# Minibinder variants against formate hydrogenlyase regulatory protein HycA

HycA target sequence: MTGAGLGDDVRCRIYGFAMAVPEIIPIAHEPGYRTDTIGRYADGQFLASVTYAFPQGYTIGDDWEEHKRLYSVLHRFDHEGRHLDSDIGYAGTYAEQQQHPVGDGSVMARAEARMAALLDGLPEREYGDIAIRPFQLTVDGVLFGLVVEHHDRESGDGDGEDGEGESEDDWAELHPDQLGFYAPWDGLYDT

Starting binder: RRRRFRRRKFDRVYEKDGYLILIRGNRTFWLRIDDDDADIDFEQFDVEELFDFAEDKGLELEPR

This is the structural model for those sequences.
């Protein structure tokens, strides 16, 4: 108990053995990929994207192009990663984008223009890695946020070596972008 | 860029206008198929297998 101040291998082993999702989840900035528009600004941190989503509860059918919605998304956080607010703007459907894919009036162009305006409103904006706490909200039936996901564990009654695989770890997922964050919590993600 | 993929199958796979359309969650993939590929059971692919196949064919997978 009085091992205070020991930042040695014991702490590294304990951390590596504890498979819990951290309270503050790092997200790496990857220019040109899916965490392109994240970083810090004068009042905290931001996480932004232009992203498609299906509404919760929609079973993907032949009409999916009319149900896949494009959003401009800006989430803002304080410097400790606590969610402050979100600006979520619906731009149109995948079907609408396909009908008129070129020009300033396209669904994508309007979403991107709206995003550019939102980012211009962030004073002292600098793109880079962020670290934020989980959060979620629902807008028009679509889930947004960074949500801790729990492995659905059957009542596995055996002891010993069962239940140990990677599929049993909790993780965090950014919705609706579908970015999955896992141990060792280095900010990299599955898509 | 390094990509890390979970192994999971697609929610929907079907053909339209000479393309195979594959949907996993909120992501949609379009893959041009030809006669040599018509018998491939893409429903059994996971995402990693699809990317490997597309890379071998020089195809783009996700429309933007």

All structures and outcomes described here came from model predictions, and none was measured experimentally.

## The target's Ile60 patch and the binder's N-terminal loop

The first variant changed binder arginine 8 to glycine and isoleucine 23 to arginine, and scored far below the starting design, which remained the current lead. Ile23 had rested against target Ile60 and Trp64, while Arg8 had only grazed target Gln178. The variant could not be placed reliably, but a charge on that hydrophobic patch was a likely cost.

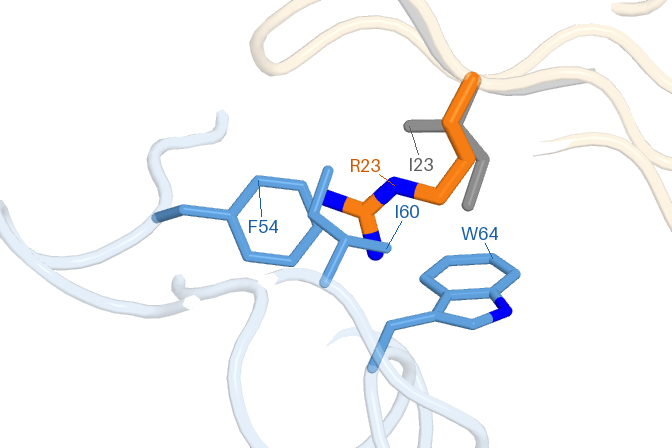
Isoleucine 23 to arginine, overlaid on the earlier pose, with the old side chain in gray, the new one in orange and target Phe54, Ile60 and Trp64 in blue. In every panel, a dashed line is a polar contact in that particular model; some don't hold up in repeat predictions, and the text doesn't count them.

Changing arginine 12 to methionine and asparagine 26 to phenylalanine was predicted to be deleterious. Arg12 had formed a salt bridge with target Asp62, and Asn26 had hydrogen-bonded to the backbone of target Phe54 and Pro176. Neither new side chain could make those bonds, and no dependable pose emerged.

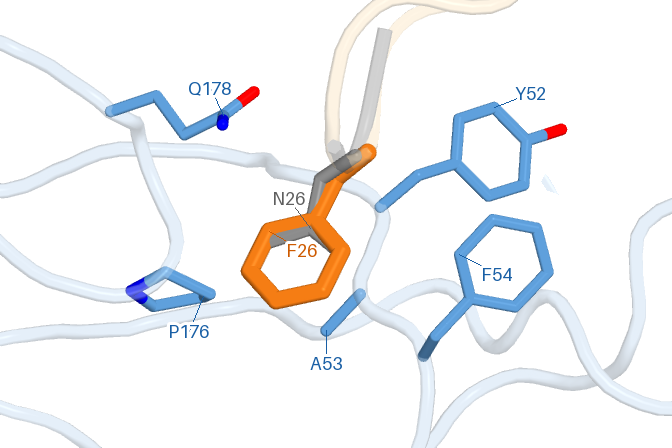
Asparagine 26 to phenylalanine, near target Ala53, Phe54 and Pro176.

Aspartate 11 to glutamate with arginine 12 to valine scored level with the current lead. Position 11 stayed marginal, and Val12 kept the contact with target Ile60 while giving up the salt bridge. The binder shifted, bringing Arg3 against target Tyr182 and Leu188 and Phe5 against target Trp171, which may have compensated.

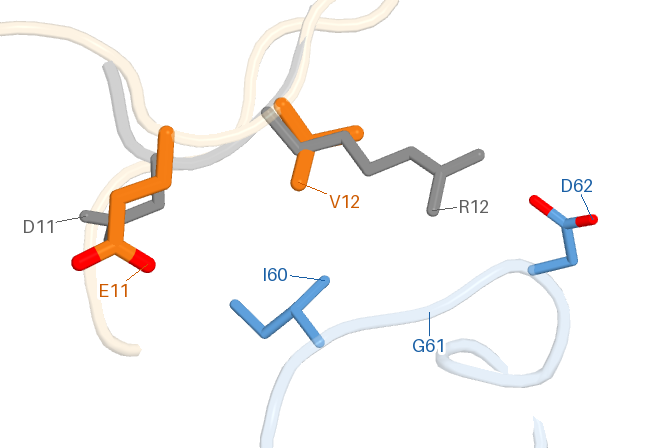
Arginine 12 to valine and aspartate 11 to glutamate, beside target Ile60, Gly61 and Asp62.

The pairing of arginine 3 to methionine and arginine 4 to glutamine was predicted to be neutral. Both positions only skimmed the target before and after, so there was probably little to lose. Neither neutral variant was carried forward.

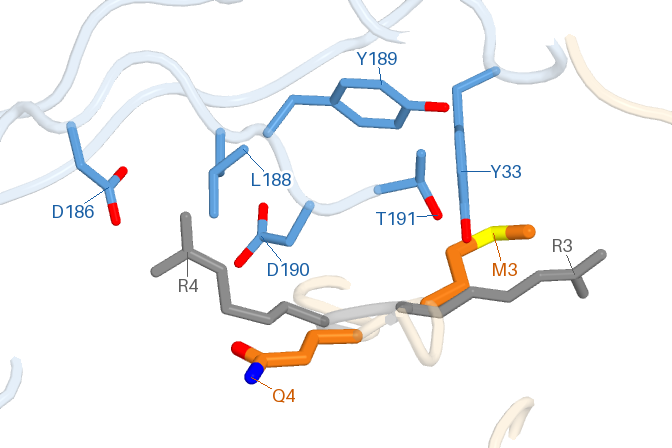
Arginine 3 to methionine and arginine 4 to glutamine, with target Tyr33, Asp190 and Thr191.

## Around target Tyr94 and the target's C-terminus

Asparagine 26 to tyrosine plus tryptophan 30 to aspartate gave a poorer predicted binder. The changes removed the amide that bonded to the target backbone and the indole that bonded to target Tyr94. A ring may have been too bulky at position 26, though the pose was too uncertain to confirm this.

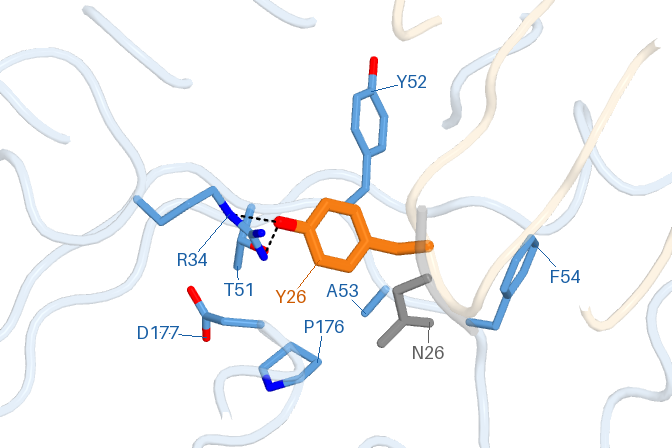
Asparagine 26 to tyrosine, among target Tyr52, Ala53, Phe54 and Pro176.

A variant carrying arginine 7 to lysine, threonine 28 to asparagine and arginine 64 to methionine scored above the current lead and replaced it. Like threonine, Asn28 touched target Trp64 and hydrogen-bonded to target Lys68, but its longer side chain also reached target Tyr94, adding packing and a hydrogen bond. Binder Met64 settled on the same tyrosine, whereas the arginine had made no lasting contact. Position 7 stayed off the interface, and binder Arg6 gained bonds to the backbone of target Gln178 and Thr191. Fuller engagement of the tyrosine plausibly helped, although no change was isolated.

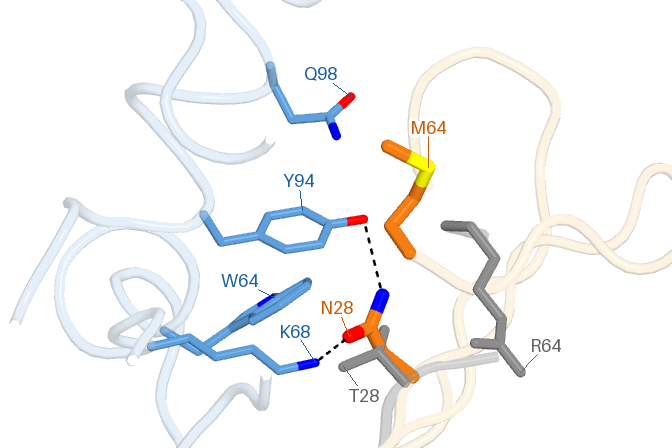
Threonine 28 to asparagine and arginine 64 to methionine, with target Trp64, Lys68 and Tyr94.

Together, arginine 4 to leucine, phenylalanine 5 to histidine and aspartate 11 to tyrosine were predicted to be strongly deleterious. Arg4 had lain against target Asp190 and paired backbones with target Thr191, while the other two residues made only glancing contact. No reliable pose was found. Losing a positive charge beside the target's acidic end may have contributed.

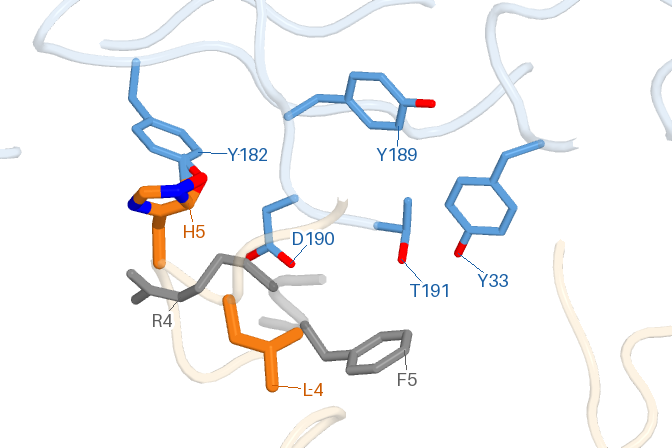
Arginine 4 to leucine and phenylalanine 5 to histidine, near target Tyr33, Asp190 and Thr191.

With asparagine 28 to aspartate, glutamine 44 to lysine and methionine 64 to arginine, the design scored about the same as the current lead, which was retained. Asp28, close to asparagine in shape, kept the packing and the bond to target Tyr94 and formed a salt bridge with target Lys68. Binder Arg64 only brushed the tyrosine, and position 44 had no stable contact either way.

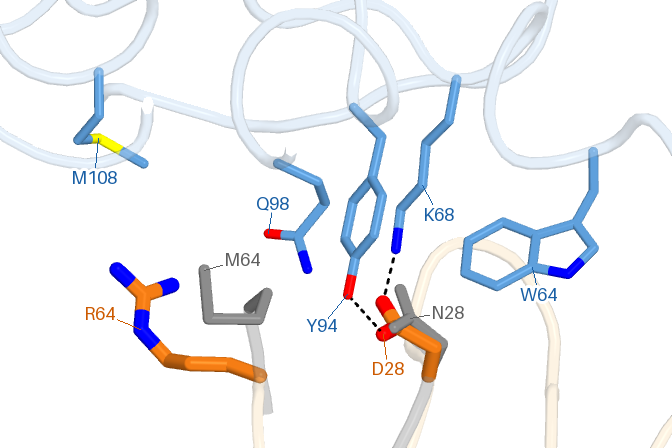
Asparagine 28 to aspartate and methionine 64 to arginine, with target Trp64, Lys68 and Tyr94.

Tryptophan 30 to glutamate with methionine 64 to arginine made a better predicted binder, and this became the current lead. Glu30 lost tryptophan's bond to target Tyr94, but the backbone of binder Arg64 now bonded to target Lys68. Elsewhere, binder Glu62 engaged target Tyr33 and Arg34, and binder Arg27 bonded to the backbone of target Asp177, while binder Arg6 lost some contacts. Since Arg64 had also appeared in the preceding neutral variant, Glu30 or the combination may have helped indirectly.

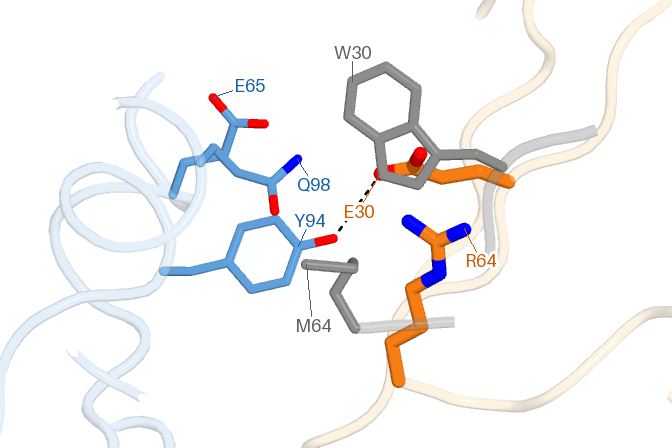
Tryptophan 30 to glutamate and methionine 64 to arginine, near target Glu65, Tyr94 and Gln98.

## The binder's position 26 loop and its strands

The combination of phenylalanine 5 to leucine, arginine 12 to glutamine and asparagine 26 to methionine scored far below the current lead. In a shifted pose, Met26 lay against target Tyr52 with none of asparagine's hydrogen bonds. Leu5 lost contact with target Thr191, and Gln12 lacked the salt bridge to target Asp62. These polar contacts may have jointly held the binder in register.

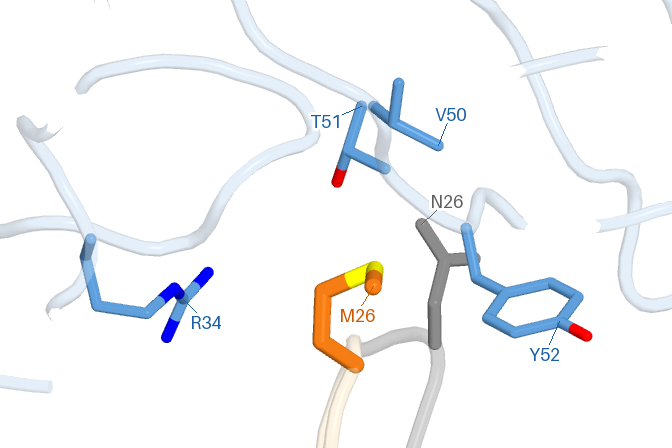
Asparagine 26 to methionine, with the old binder overlaid on the new pose, near target Arg34, Thr51 and Tyr52.

Arginine 3 to tyrosine and asparagine 26 to valine were together predicted to be neutral and were not kept. Val26 gave up the side-chain hydrogen bonds but retained its backbone bonds to target Lys68 and Gln178, and nestled against target Tyr52, Ala53 and Asp177. Tyr3 met target Tyr33. A compact residue at 26 could apparently trade some bonding for packing, perhaps with help from Tyr3.

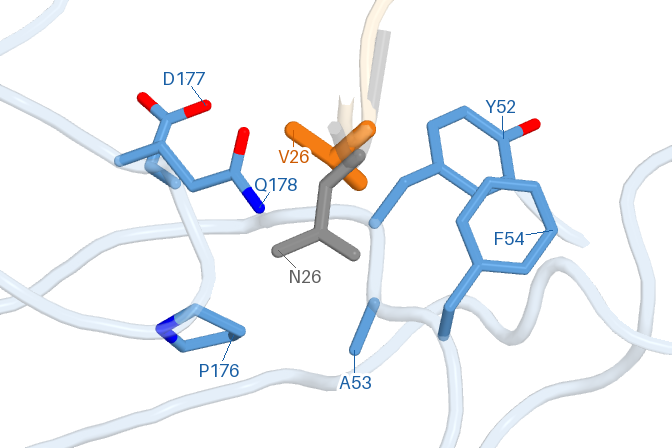
Asparagine 26 to valine, among target Tyr52, Ala53, Asp177 and Gln178.

Changing tyrosine 14 to phenylalanine and asparagine 28 to tyrosine produced a much poorer predicted binder. Phe14 lacked the hydroxyl suited to bonding with target Trp64, and Tyr28 put a large ring where asparagine had fitted among target Trp64, Lys68 and Tyr94. Crowding was plausible, but there was no trustworthy pose to examine.

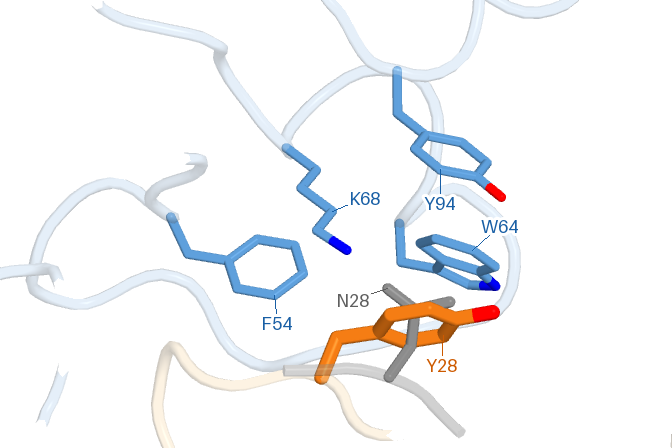
Asparagine 28 to tyrosine, with target Phe54, Trp64, Lys68 and Tyr94.

Asparagine 28 to methionine with glutamate 62 to aspartate was predicted to be highly deleterious. Met28 still touched target Trp64 but lost the hydrogen bonds to target Lys68 and Tyr94. The shorter Asp62 kept the salt bridge to target Arg34 but no longer reached target Tyr33. This suggested that packing alone was insufficient at 28, though either change could have contributed.

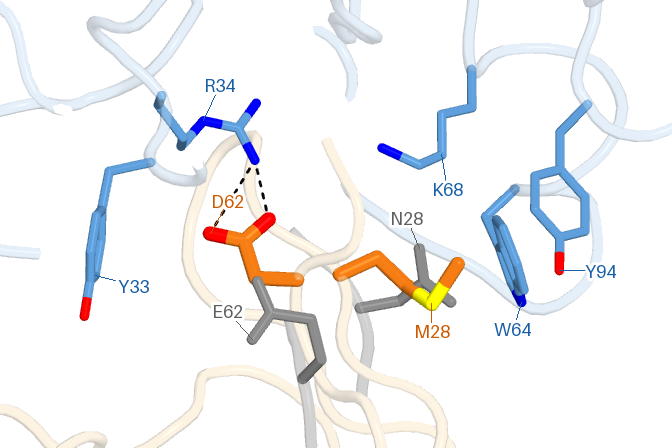
Asparagine 28 to methionine and glutamate 62 to aspartate, with target Tyr33, Arg34, Trp64, Lys68 and Tyr94.

A variant with arginine 6 to tryptophan, tyrosine 14 to methionine and asparagine 26 to serine scored below the current lead. Trp6 packed more broadly but forfeited the salt bridge to target Glu173. Met14 touched target Trp64 without bonding to it, and Ser26 bonded to the backbone of target Pro176 but not Phe54. The added packing seemingly did not repay the lost polar contacts.

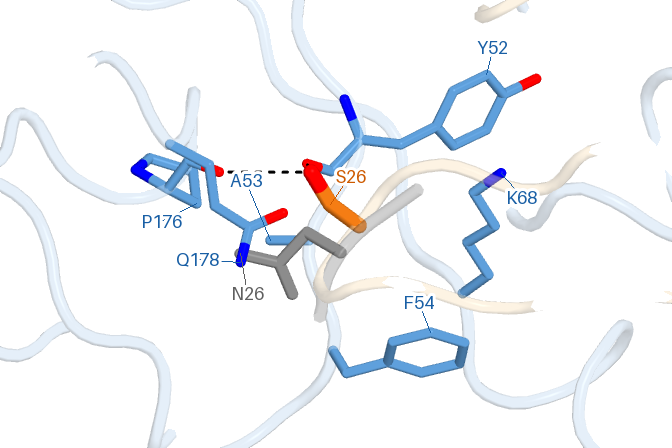
Asparagine 26 to serine, near target Phe54, Lys68, Pro176 and Gln178.

## The binder's ends and target Tyr33 and Arg34

Phenylalanine 5 to arginine plus glutamate 62 to asparagine yielded a far poorer predicted binder. The pose moved, taking position 5 from target Thr191 to target Tyr182. Uncharged Asn62 let go of target Tyr33 and Arg34, and the two binder residues after it lost their backbone bonds. Release of that whole strand end may explain the drop.

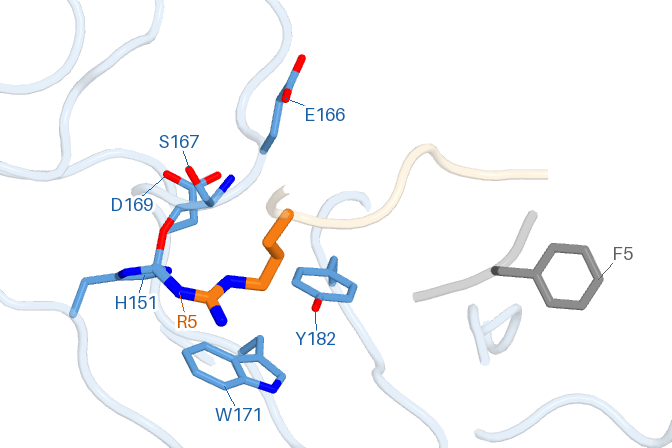
Phenylalanine 5 to arginine, with the old binder overlaid on the new pose, near target Asp169, Trp171 and Tyr182.

Arginine 3 to glutamate with isoleucine 23 to phenylalanine scored on a par with the current lead and was not adopted. Glu3 gained a salt bridge to target Arg34 and a hydrogen bond to target Tyr189, while Phe23 extended the hydrophobic contact to target Phe54. Possibly offsetting this, binder Arg12 lost its salt bridge and binder Asn28 its bond to target Tyr94.

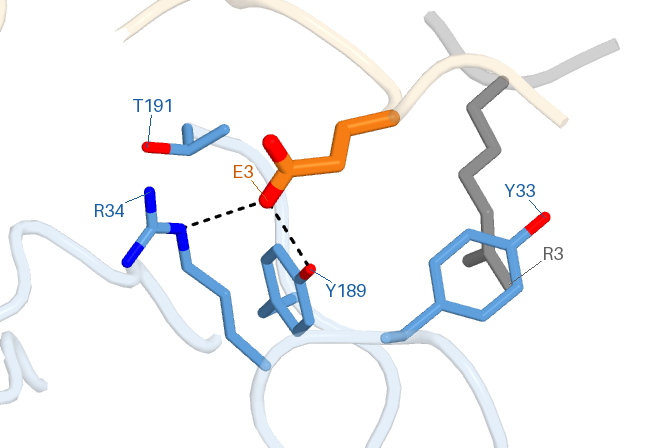
Arginine 3 to glutamate, with the old binder overlaid on the new pose, beside target Tyr33, Arg34, Tyr189 and Thr191.

Changing arginine 3 to lysine and proline 63 to isoleucine was predicted to be beneficial, and both changes were kept. Lys3 lay against target Tyr33, whereas arginine had only grazed target Asp190, and binder Arg6 regained its bonds to the backbone of target Gln178 and Thr191. However, Ile63 lost the backbone bond to target Arg34, and binder Glu62 lost its bonds to target Tyr33 and Arg34. Better seating of the binder's N-terminal loop may have outweighed these losses, but the contacts left the cause uncertain.

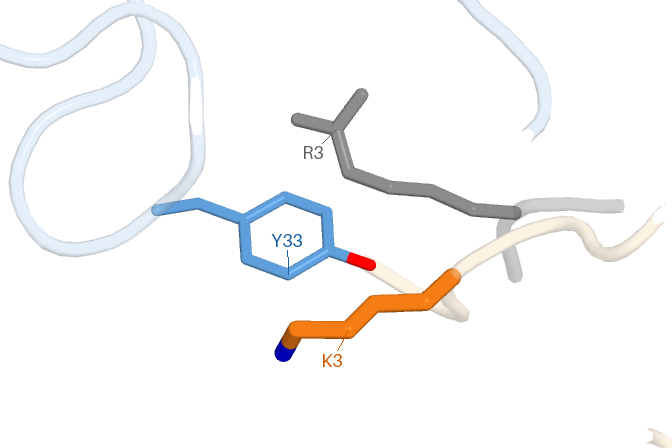
Arginine 3 to lysine, with the old binder overlaid on the new pose, beside target Tyr33.

## The whole interface

That variant was the best overall and scored far above the start, from which it differed by Lys3, Lys7, Asn28, Glu30 and Ile63.

Final binder: RRKRFRKRKFDRVYEKDGYLILIRGNRNFELRIDDDDADIDFEQFDVEELFDFAEDKGLELEIR

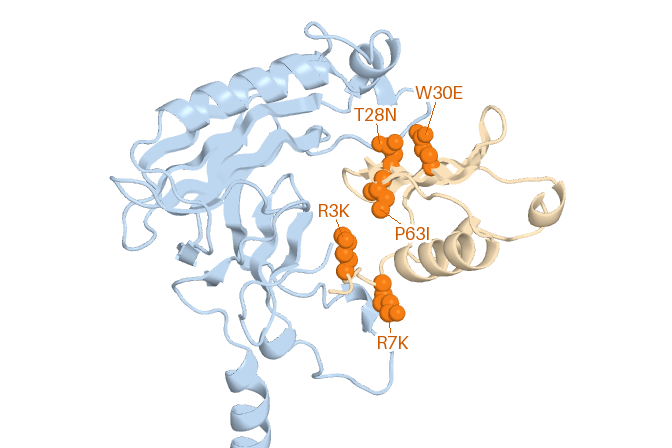
The final complex, with the target in pale blue, the binder in pale orange and side chains that differ from the start as orange spheres.

Because changes always came in groups, preferences at single positions were inferences. The predictions favored a small polar residue at binder position 28, asparagine or aspartate, bonding to target Lys68 and Tyr94, with binder Glu30 and Arg64 also meeting that tyrosine in the confidently modelled final complex. At 26 they favored a compact residue against the target backbone, with asparagine retained and valine tolerated. The patch at target Ile60 and Trp64 suited hydrophobic isoleucine or phenylalanine at 23 and a hydrogen-bonding tyrosine at 14. Binder Arg4 and Arg6 complemented target Asp190 and Glu173, whereas position 3 accepted varied side chains and the salt bridge from binder Arg12 appeared dispensable.

The predictions disfavored variants with arginine at 23, an aromatic residue or methionine at 26 or 28, or a replacement for binder Phe5, Tyr14 or Glu62. Overall, they favored covering the hydrophobic patch while keeping the nearby hydrogen-bonding positions compact.